Designing a nanobody against Gallaecimonas PilZ

The target is a type IV pilus assembly PilZ protein from Gallaecimonas, possibly a single domain of it. Its site is mainly a face of beta strands, bordered by loops and a helix. The binder is a 116-residue nanobody, numbered sequentially rather than by an antibody scheme.

Target sequence: MVERSRFIQFVGNTPVRLCKGERCWDFSLLDLSLQGAVIGGALPSELLIGDHATLSLRLPEGDAFILMHTQIRFLQEGRLGVECLSICPDSSGHLKRMAALYLGSTNWLYRDCFTLWEDQW

Starting nanobody: EVQLVESGGGQVETGGSLRLSCQASGSISSIILMAWFRQRPGKEREFVATIYAADNSTTYGSSVKGRFTISRDNAKSTVYLQMNSLKPEDTAVYYCYAAVPVYHSWGQGTQVTVSS

Backbone model:
Amino acid sequence: MVERSRFIQFVGNTPVRLCKGERCWDFSLLDLSLQGAVIGGALPSELLIGDHATLSLRLPEGDAFILMHTQIRFLQEGRLGVECLSICPDSSGHLKRMAALYLGSTNWLYRDCFTLWEDQW
Amino acid sequence: EVQLVESGGGQVETGGSLRLSCQASGSISSIILMAWFRQRPGKEREFVATIYAADNSTTYGSSVKGRFTISRDNAKSTVYLQMNSLKPEDTAVYYCYAAVPVYHSWGQGTQVTVSS
Repeated sequence: MVERSRFIQFVGNTPVRLCKGERCWDFSLLDLSLQGAVIGGALPSELLIGDHATLSLRLPEGDAFILMHTQIRFLQEGRLGVECLSICPDSSGHLKRMAALYLGSTNWLYRDCFTLWEDQW
Repeated sequence: EVQLVESGGGQVETGGSLRLSCQASGSISSIILMAWFRQRPGKEREFVATIYAADNSTTYGSSVKGRFTISRDNAKSTVYLQMNSLKPEDTAVYYCYAAVPVYHSWGQGTQVTVSS
């Protein structure tokens, strides 16, 4: 929990863009790992569970550009979870380096980031 | 599939300018964004600039903001990087990048050398 809170504080509110086909929408980053991301904002009706979409963002402090090809795993009011199908190798390297710097290891990045966000009733 | 070819690299003195070009071919209508990355000697490849196909919005790395400008042509097949006020620390191999659905494409790189 403490490590997750520190990581969320580090990456939270980072603008992210999700693109499906020729349409793109802007969201805020809520959580990020090598397994995927949880993003927040108004949910467009065109985004459905199972859709393929490309997630992109720039982490402001490290000039790290993160790019993932994803599949939508869940949609809840205000939240969208996307599962990583593939990540640009430069993106994974930058993310691992940042996790090592701020969290002391890269192990946090391999967690299932969806458990705390999915089905929070 | 998308193929990318960079050009315009070379040697220039500190304070000088260069313009890099990246020609995309193949399934270019599916491109979501194009970007420039660079690899400085002894360092990992790093982000320089990106331009989104949907709205032409741009983002820059902190070390180049205000000095470099990314743009693209009307056909959306060529992306440019105008590099002004060049410094020796800008010496790197510059790579063109394109994100398309499901995969990504890289060019072979073009060398930029800034002499002091």

Every structure and effect described here comes from computational prediction, and none is measured. At the start, the binder's CDR2 meets target Arg17, its CDR3 runs past target Leu67 and His69, and its framework reaches target Phe65 and Asp90. Each round mutates the best design so far.

In terms of binding the target, proline 101 to aspartate with valine 102 to arginine presumably makes the binder superior to the starting design. Both old CDR3 residues only graze the target. Asp101 now makes a backbone hydrogen bond to target His69, and Arg102 rests against target His52. Removing proline frees a backbone NH, which may help. Both mutations are kept.

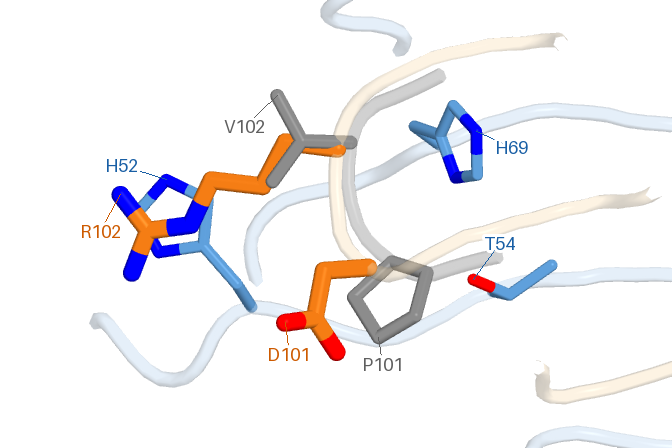
Proline 101 to aspartate and valine 102 to arginine near target His52, Thr54 and His69, with old side chains gray, new ones orange and target residues blue. Only one of the repeated predictions is pictured each time, with dashes for its possible hydrogen bonds; some don't hold up in repeat predictions, and the text doesn't count them.

Once tyrosine 97 to glutamate and histidine 104 to tyrosine are introduced, the nanobody is predicted to become a much weaker binder. Tyr97 had packed on target Leu67, and His104 on target His69 and Cys88. The variant has no reliable pose and is dropped. A charge beside a hydrophobic leucine may be costly, but either mutation could be responsible.

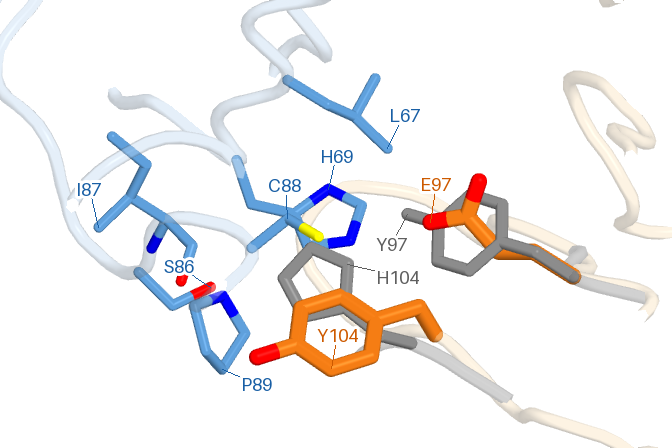
Tyrosine 97 to glutamate and histidine 104 to tyrosine, overlaid on the earlier pose near target Leu67, His69 and Cys88.

Applied to this binder, tyrosine 97 to arginine with aspartate 101 to glutamate is predicted to be highly detrimental. The pair puts the opposite charge beside target Leu67 and lengthens the residue whose backbone bonds to target His69. No dependable complex emerges to distinguish their effects, and neither is retained.

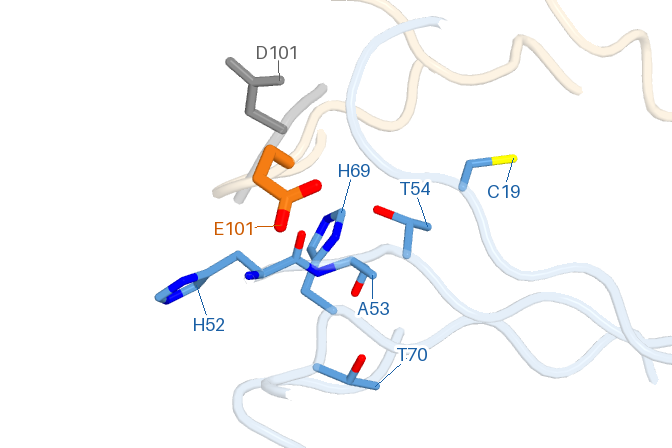
Aspartate 101 to glutamate, overlaid on the earlier pose near target His52, Thr54 and His69.

Versus the best design so far, a variant with aspartate 55 to glycine, tyrosine 97 to aspartate and aspartate 101 to asparagine is expected to bind far worse. It removes CDR2's salt bridge to target Arg17 and the ring on target Leu67, and neutralizes position 101. Its placement is uncertain, and all three are discarded.

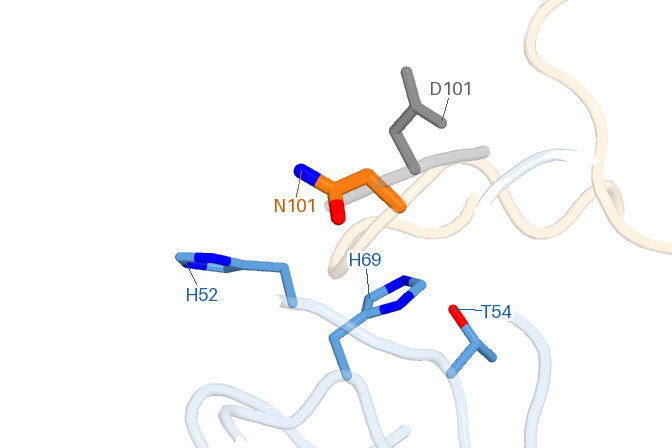
Aspartate 101 to asparagine, overlaid on the earlier pose near target His52, Thr54 and His69.

With aspartate 55 to glycine and tyrosine 97 to tryptophan in place, predicted binding falls sharply. Position 97 stays aromatic, yet again no convincing pose forms. The missing salt bridge to target Arg17 is a plausible cause, though tryptophan might also be too bulky beside target Leu67. The pair is dropped.

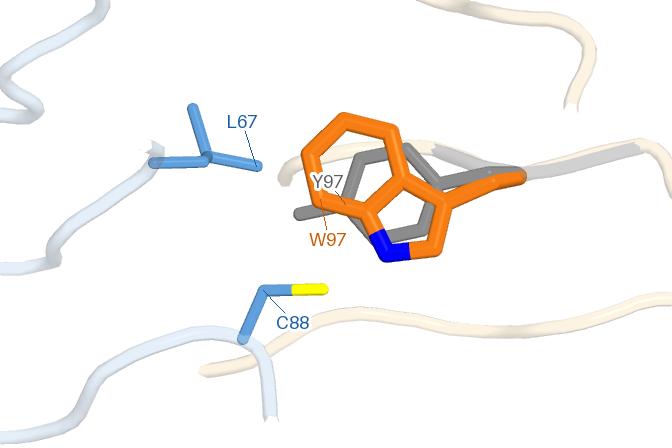
Tyrosine 97 to tryptophan, overlaid on the earlier pose near target Leu67 and Cys88.

The binder bearing isoleucine 28 to valine, isoleucine 32 to asparagine and serine 57 to lysine is predicted to outperform the best design so far by a wide margin. In CDR1, Asn32 keeps isoleucine's packing on target Cys19 and Thr54, and its amide adds hydrogen bonds to Thr54 and the target's Gly21 backbone. Binder Ala54 also settles against target Arg23 and Cys24. Position 28 makes no steady contact either way, while Lys57 gives up serine's hydrogen bond to target Arg17. Asn32 looks the likeliest contributor, though it is not tested alone. All three carry forward.

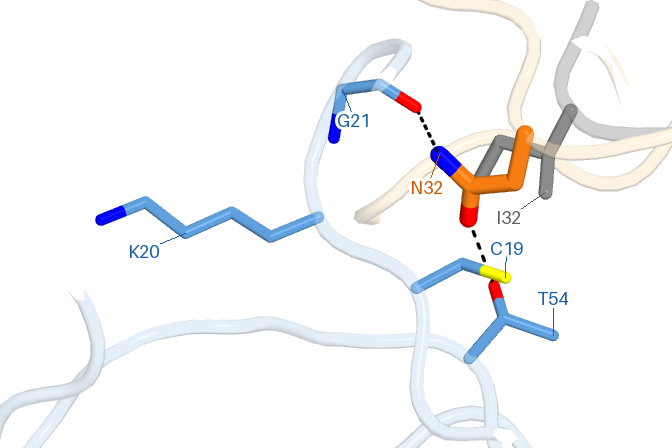
Isoleucine 32 to asparagine near target Cys19, Gly21 and Thr54.

Aspartate 101 to leucine with tyrosine 103 to asparagine presumably leaves binding far inferior to that of the best design so far. By now Asp101 lies against target Lys20 and His52 and hydrogen-bonds to the target's Gly21 backbone. Leucine loses these contacts, and binder Asn32 also lets go of Gly21. Both new residues make backbone bonds to target His69, which suggests the damage lies at the Gly21 loop. Neither is kept.

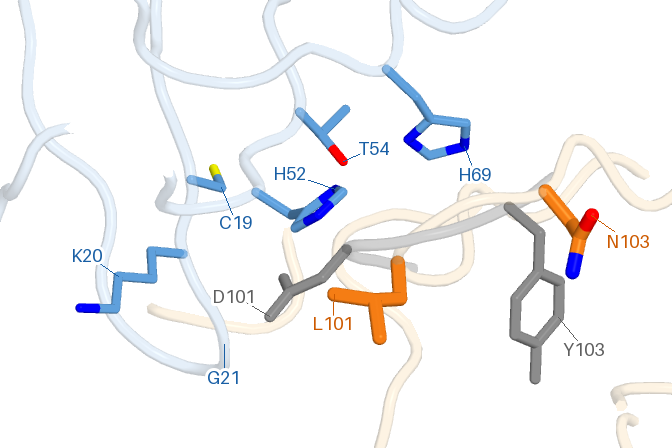
Aspartate 101 to leucine and tyrosine 103 to asparagine near target Lys20, Gly21, His52 and His69.

Once serine 30 to histidine and histidine 104 to serine are introduced, the modelled binder becomes tighter. Position 30 only brushes target Gly21 before and after. The smaller Ser104 stops packing on target His69 but preserves both backbone and side-chain hydrogen bonding to it. Binder Phe47 regains target Arg58, and binder Ala99 regains target Leu67, while other packing is lost. These trades do not clearly explain the gain. Both mutations stay.

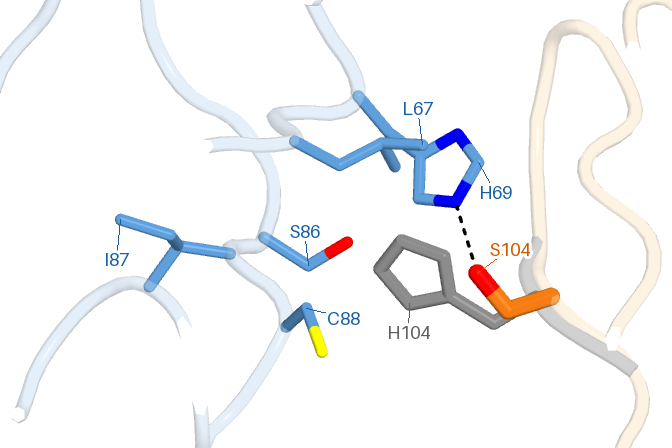
Histidine 104 to serine near target Leu67, His69 and Cys88.

Applied together, alanine 54 to proline, aspartate 55 to tyrosine and valine 100 to leucine are predicted to be very harmful to binding. Ala54 had touched target Arg23 and Cys24, Asp55 had paired with target Arg17, and Val100's backbone had bonded to target Thr54 and His69. The variant finds no reliable pose, perhaps because CDR2 is stiffened and loses its acid, and it is set aside.

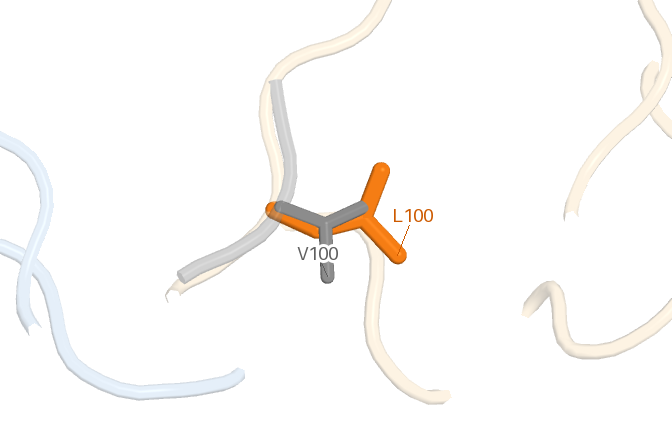
Valine 100 to leucine, overlaid on the earlier pose.

Versus the best design so far, tyrosine 52 to valine with serine 104 to proline is computed to bind far worse. Tyr52 had covered target Arg17 and Cys19 and hydrogen-bonded to target Ser56, whereas the short valine scarcely reaches this patch. Proline, lacking both a hydroxyl and a backbone NH, merely leans on target His69. Binder Arg45 also loses its salt bridge to target Asp90. Both mutations are dropped.

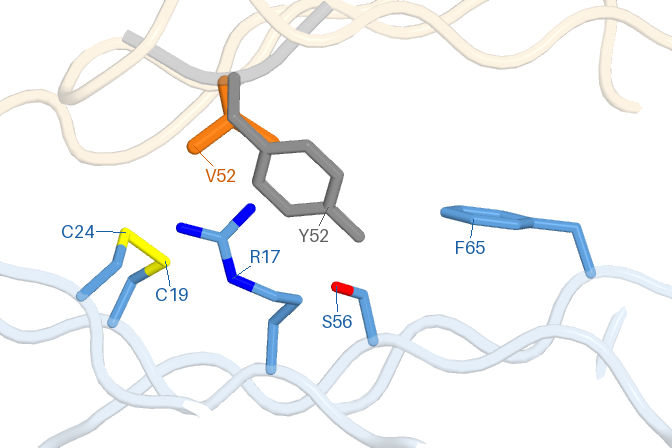
Tyrosine 52 to valine near target Arg17, Cys19 and Ser56.

With tyrosine 52 to leucine, threonine 59 to valine and tyrosine 97 to isoleucine in place, predicted binding drops steeply. Thr59 had only skimmed target Arg58 and Phe65, and isoleucine remains hydrophobic beside target Leu67, so suspicion falls on leucine's inability to bond to target Ser56. Without a trustworthy pose this remains a guess. None is retained.

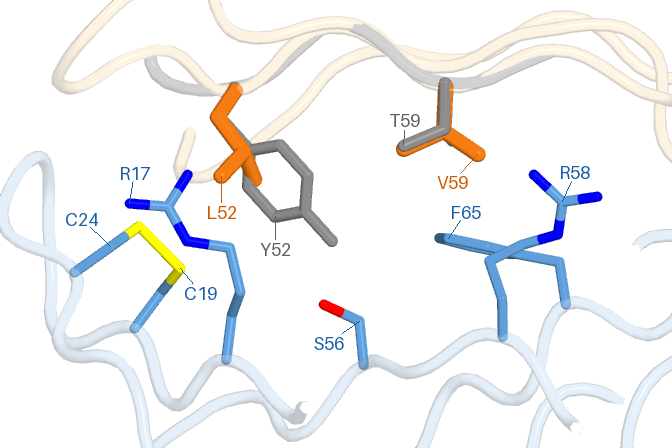
Tyrosine 52 to leucine and threonine 59 to valine, overlaid on the earlier pose near target Arg17, Ser56 and Arg58.

The binder bearing tyrosine 103 to isoleucine and serine 104 to threonine is expected to underperform the best design so far badly. Both positions lose their hydrogen bonds to target His69, and the salt bridge from binder Arg45 to target Asp90 breaks. Two adjacent beta-branched side chains may shift the CDR3 backbone, even though threonine retains a hydroxyl. The pair is discarded.

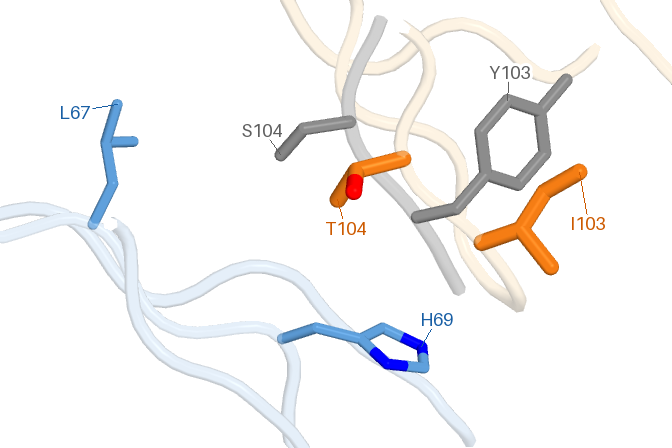
Tyrosine 103 to isoleucine and serine 104 to threonine near target Leu67 and His69.

For binding the target, serine 29 to valine with aspartate 55 to glycine presumably makes the binder far inferior to the best design so far. Ser29 had only grazed target Glu22, so losing Asp55's salt bridge to target Arg17 seems the likelier reason that no settled pose appears. Neither is kept.

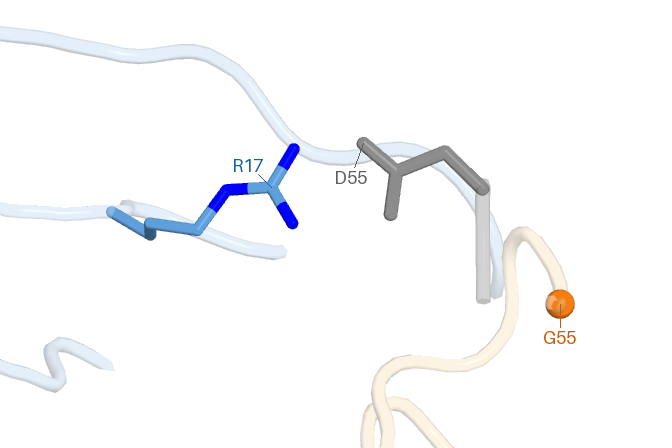
Aspartate 55 to glycine, overlaid on the earlier pose near target Arg17.

Once asparagine 32 to isoleucine and lysine 57 to proline are introduced, the binder is predicted to become much weaker. Isoleucine cannot replace Asn32's hydrogen bonds to target Gly21 and Thr54. Lys57, although near the like-charged target Arg17, had by now formed a salt bridge with target Asp26. The pose becomes unreliable, and since earlier designs docked with Ile32, the proline probably contributes. Both are dropped.

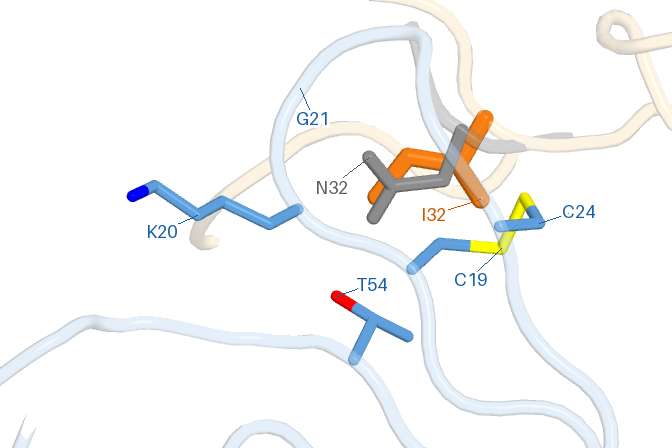
Asparagine 32 to isoleucine near target Cys19, Gly21 and Thr54.

Applied to this binder, threonine 59 to arginine with serine 104 to tyrosine is predicted to be detrimental. Position 59 stays in marginal contact with target Arg58. The large Tyr104 packs on target Ser86 and abandons the hydrogen bonds to target His69, which may explain the decline. Binder Arg45 again loses target Asp90, and the pair is set aside.

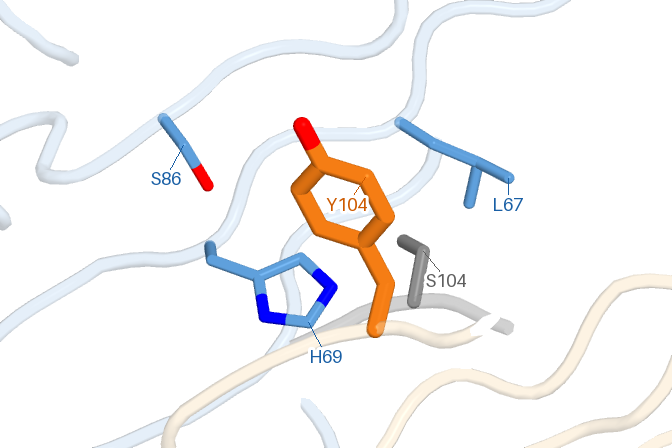
Serine 104 to tyrosine near target Leu67, His69 and Ser86.

Versus the best design so far, valine 28 to asparagine, aspartate 55 to threonine and aspartate 101 to tyrosine together give far worse predicted binding. Val28 had hardly touched target Glu22, but the two acids had engaged target Arg17 and the target's Lys20 and Gly21 loop. Losing either could account for the lack of a credible pose. None carries forward.

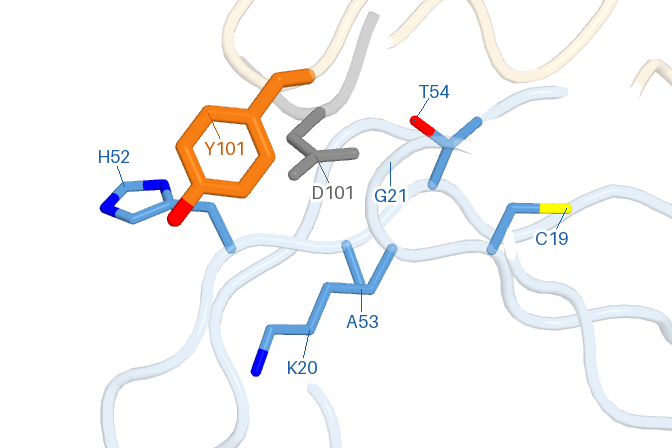
Aspartate 101 to tyrosine, overlaid on the earlier pose near target Lys20, Gly21 and His52.

With serine 29 to valine and tyrosine 97 to valine in place, predicted binding stays about level. Neither valine makes steady contact, and target Leu67 loses its packing from both position 97 and binder Leu33. Tyr97's ring therefore appears dispensable here. Tolerance of Val29 also points to Gly55 as the problem in their earlier pairing. The best design so far is unchanged.

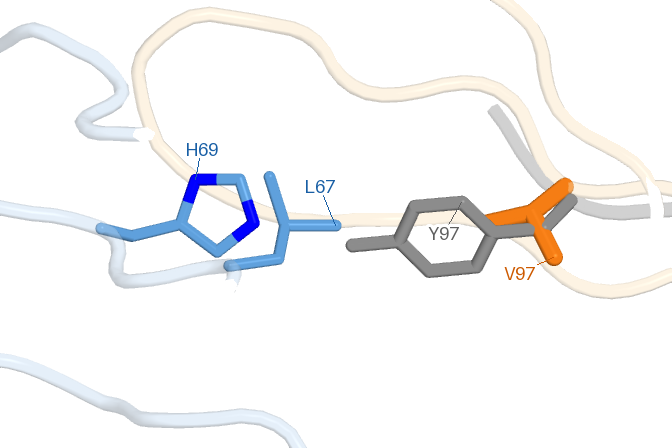
Tyrosine 97 to valine near target Leu67 and His69.

The binder bearing tyrosine 52 to asparagine, alanine 99 to serine and arginine 102 to serine is predicted to fall far short of the best design so far. It removes the ring over target Arg17 and Cys19, puts a hydroxyl beside target Leu67, and deletes the side chain that packs on and bonds to target His52. No reliable pose remains to apportion blame, and all three are dropped.

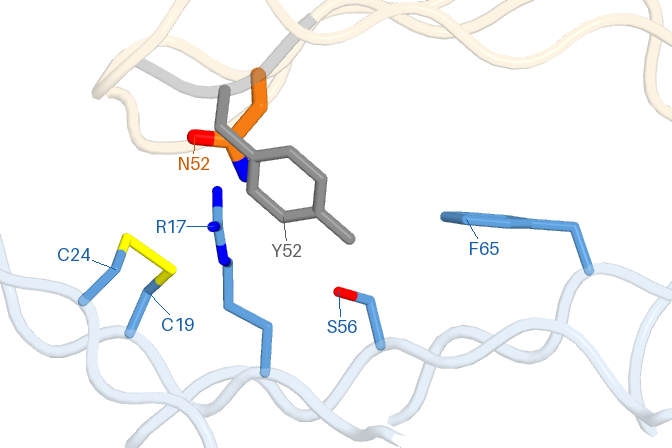
Tyrosine 52 to asparagine, overlaid on the earlier pose near target Arg17, Cys19 and Ser56.

The best design overall comes from round eight and carries Val28, His30, Asn32, Lys57, Asp101, Arg102 and Ser104. Its modelled interface is confident, and it is predicted to bind far better than the starting design.

Final nanobody: EVQLVESGGGQVETGGSLRLSCQASGSVSHINLMAWFRQRPGKEREFVATIYAADNKTTYGSSVKGRFTISRDNAKSTVYLQMNSLKPEDTAVYYCYAAVDRYSSWGQGTQVTVSS

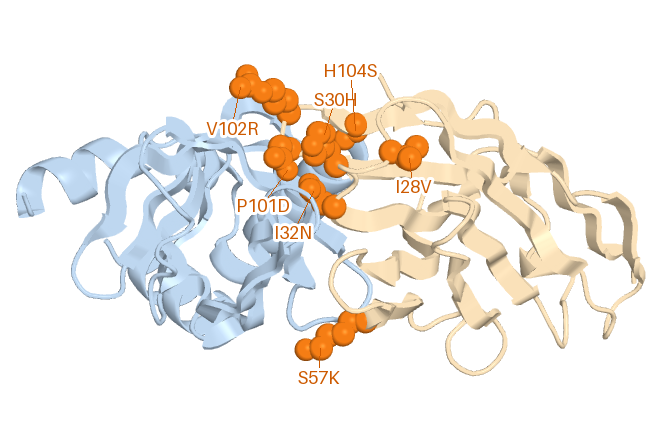
The whole final complex, with the target pale blue, the binder pale orange and side chains that differ from the start as orange spheres.

For this target, the predictions favor precisely placed polar groups, although every round combines mutations and individual roles are inferred. CDR2 wants an acid at 55 for target Arg17, and tyrosine at 52 to cover target Cys19 and reach target Ser56. Every variant replacing either fares far worse. The target's Gly21 loop favors short hydrogen-bonding side chains, asparagine at binder position 32 and aspartate at 101, with arginine at 102 against target His52.

The predictions also favor a CDR3 backbone that bonds to target His69 through positions 100, 101, 103 and 104, with a small serine at 104. In the framework, Phe47 on target Arg58 and Phe65, and Arg45 paired with target Asp90, are worth preserving. Positions 29 and 97 tolerate valine. The changes to avoid are those that accompany predicted losses: charge at 97, proline in CDR2 or at 104, bulky hydrophobic residues at 101, and beta-branching at both 103 and 104.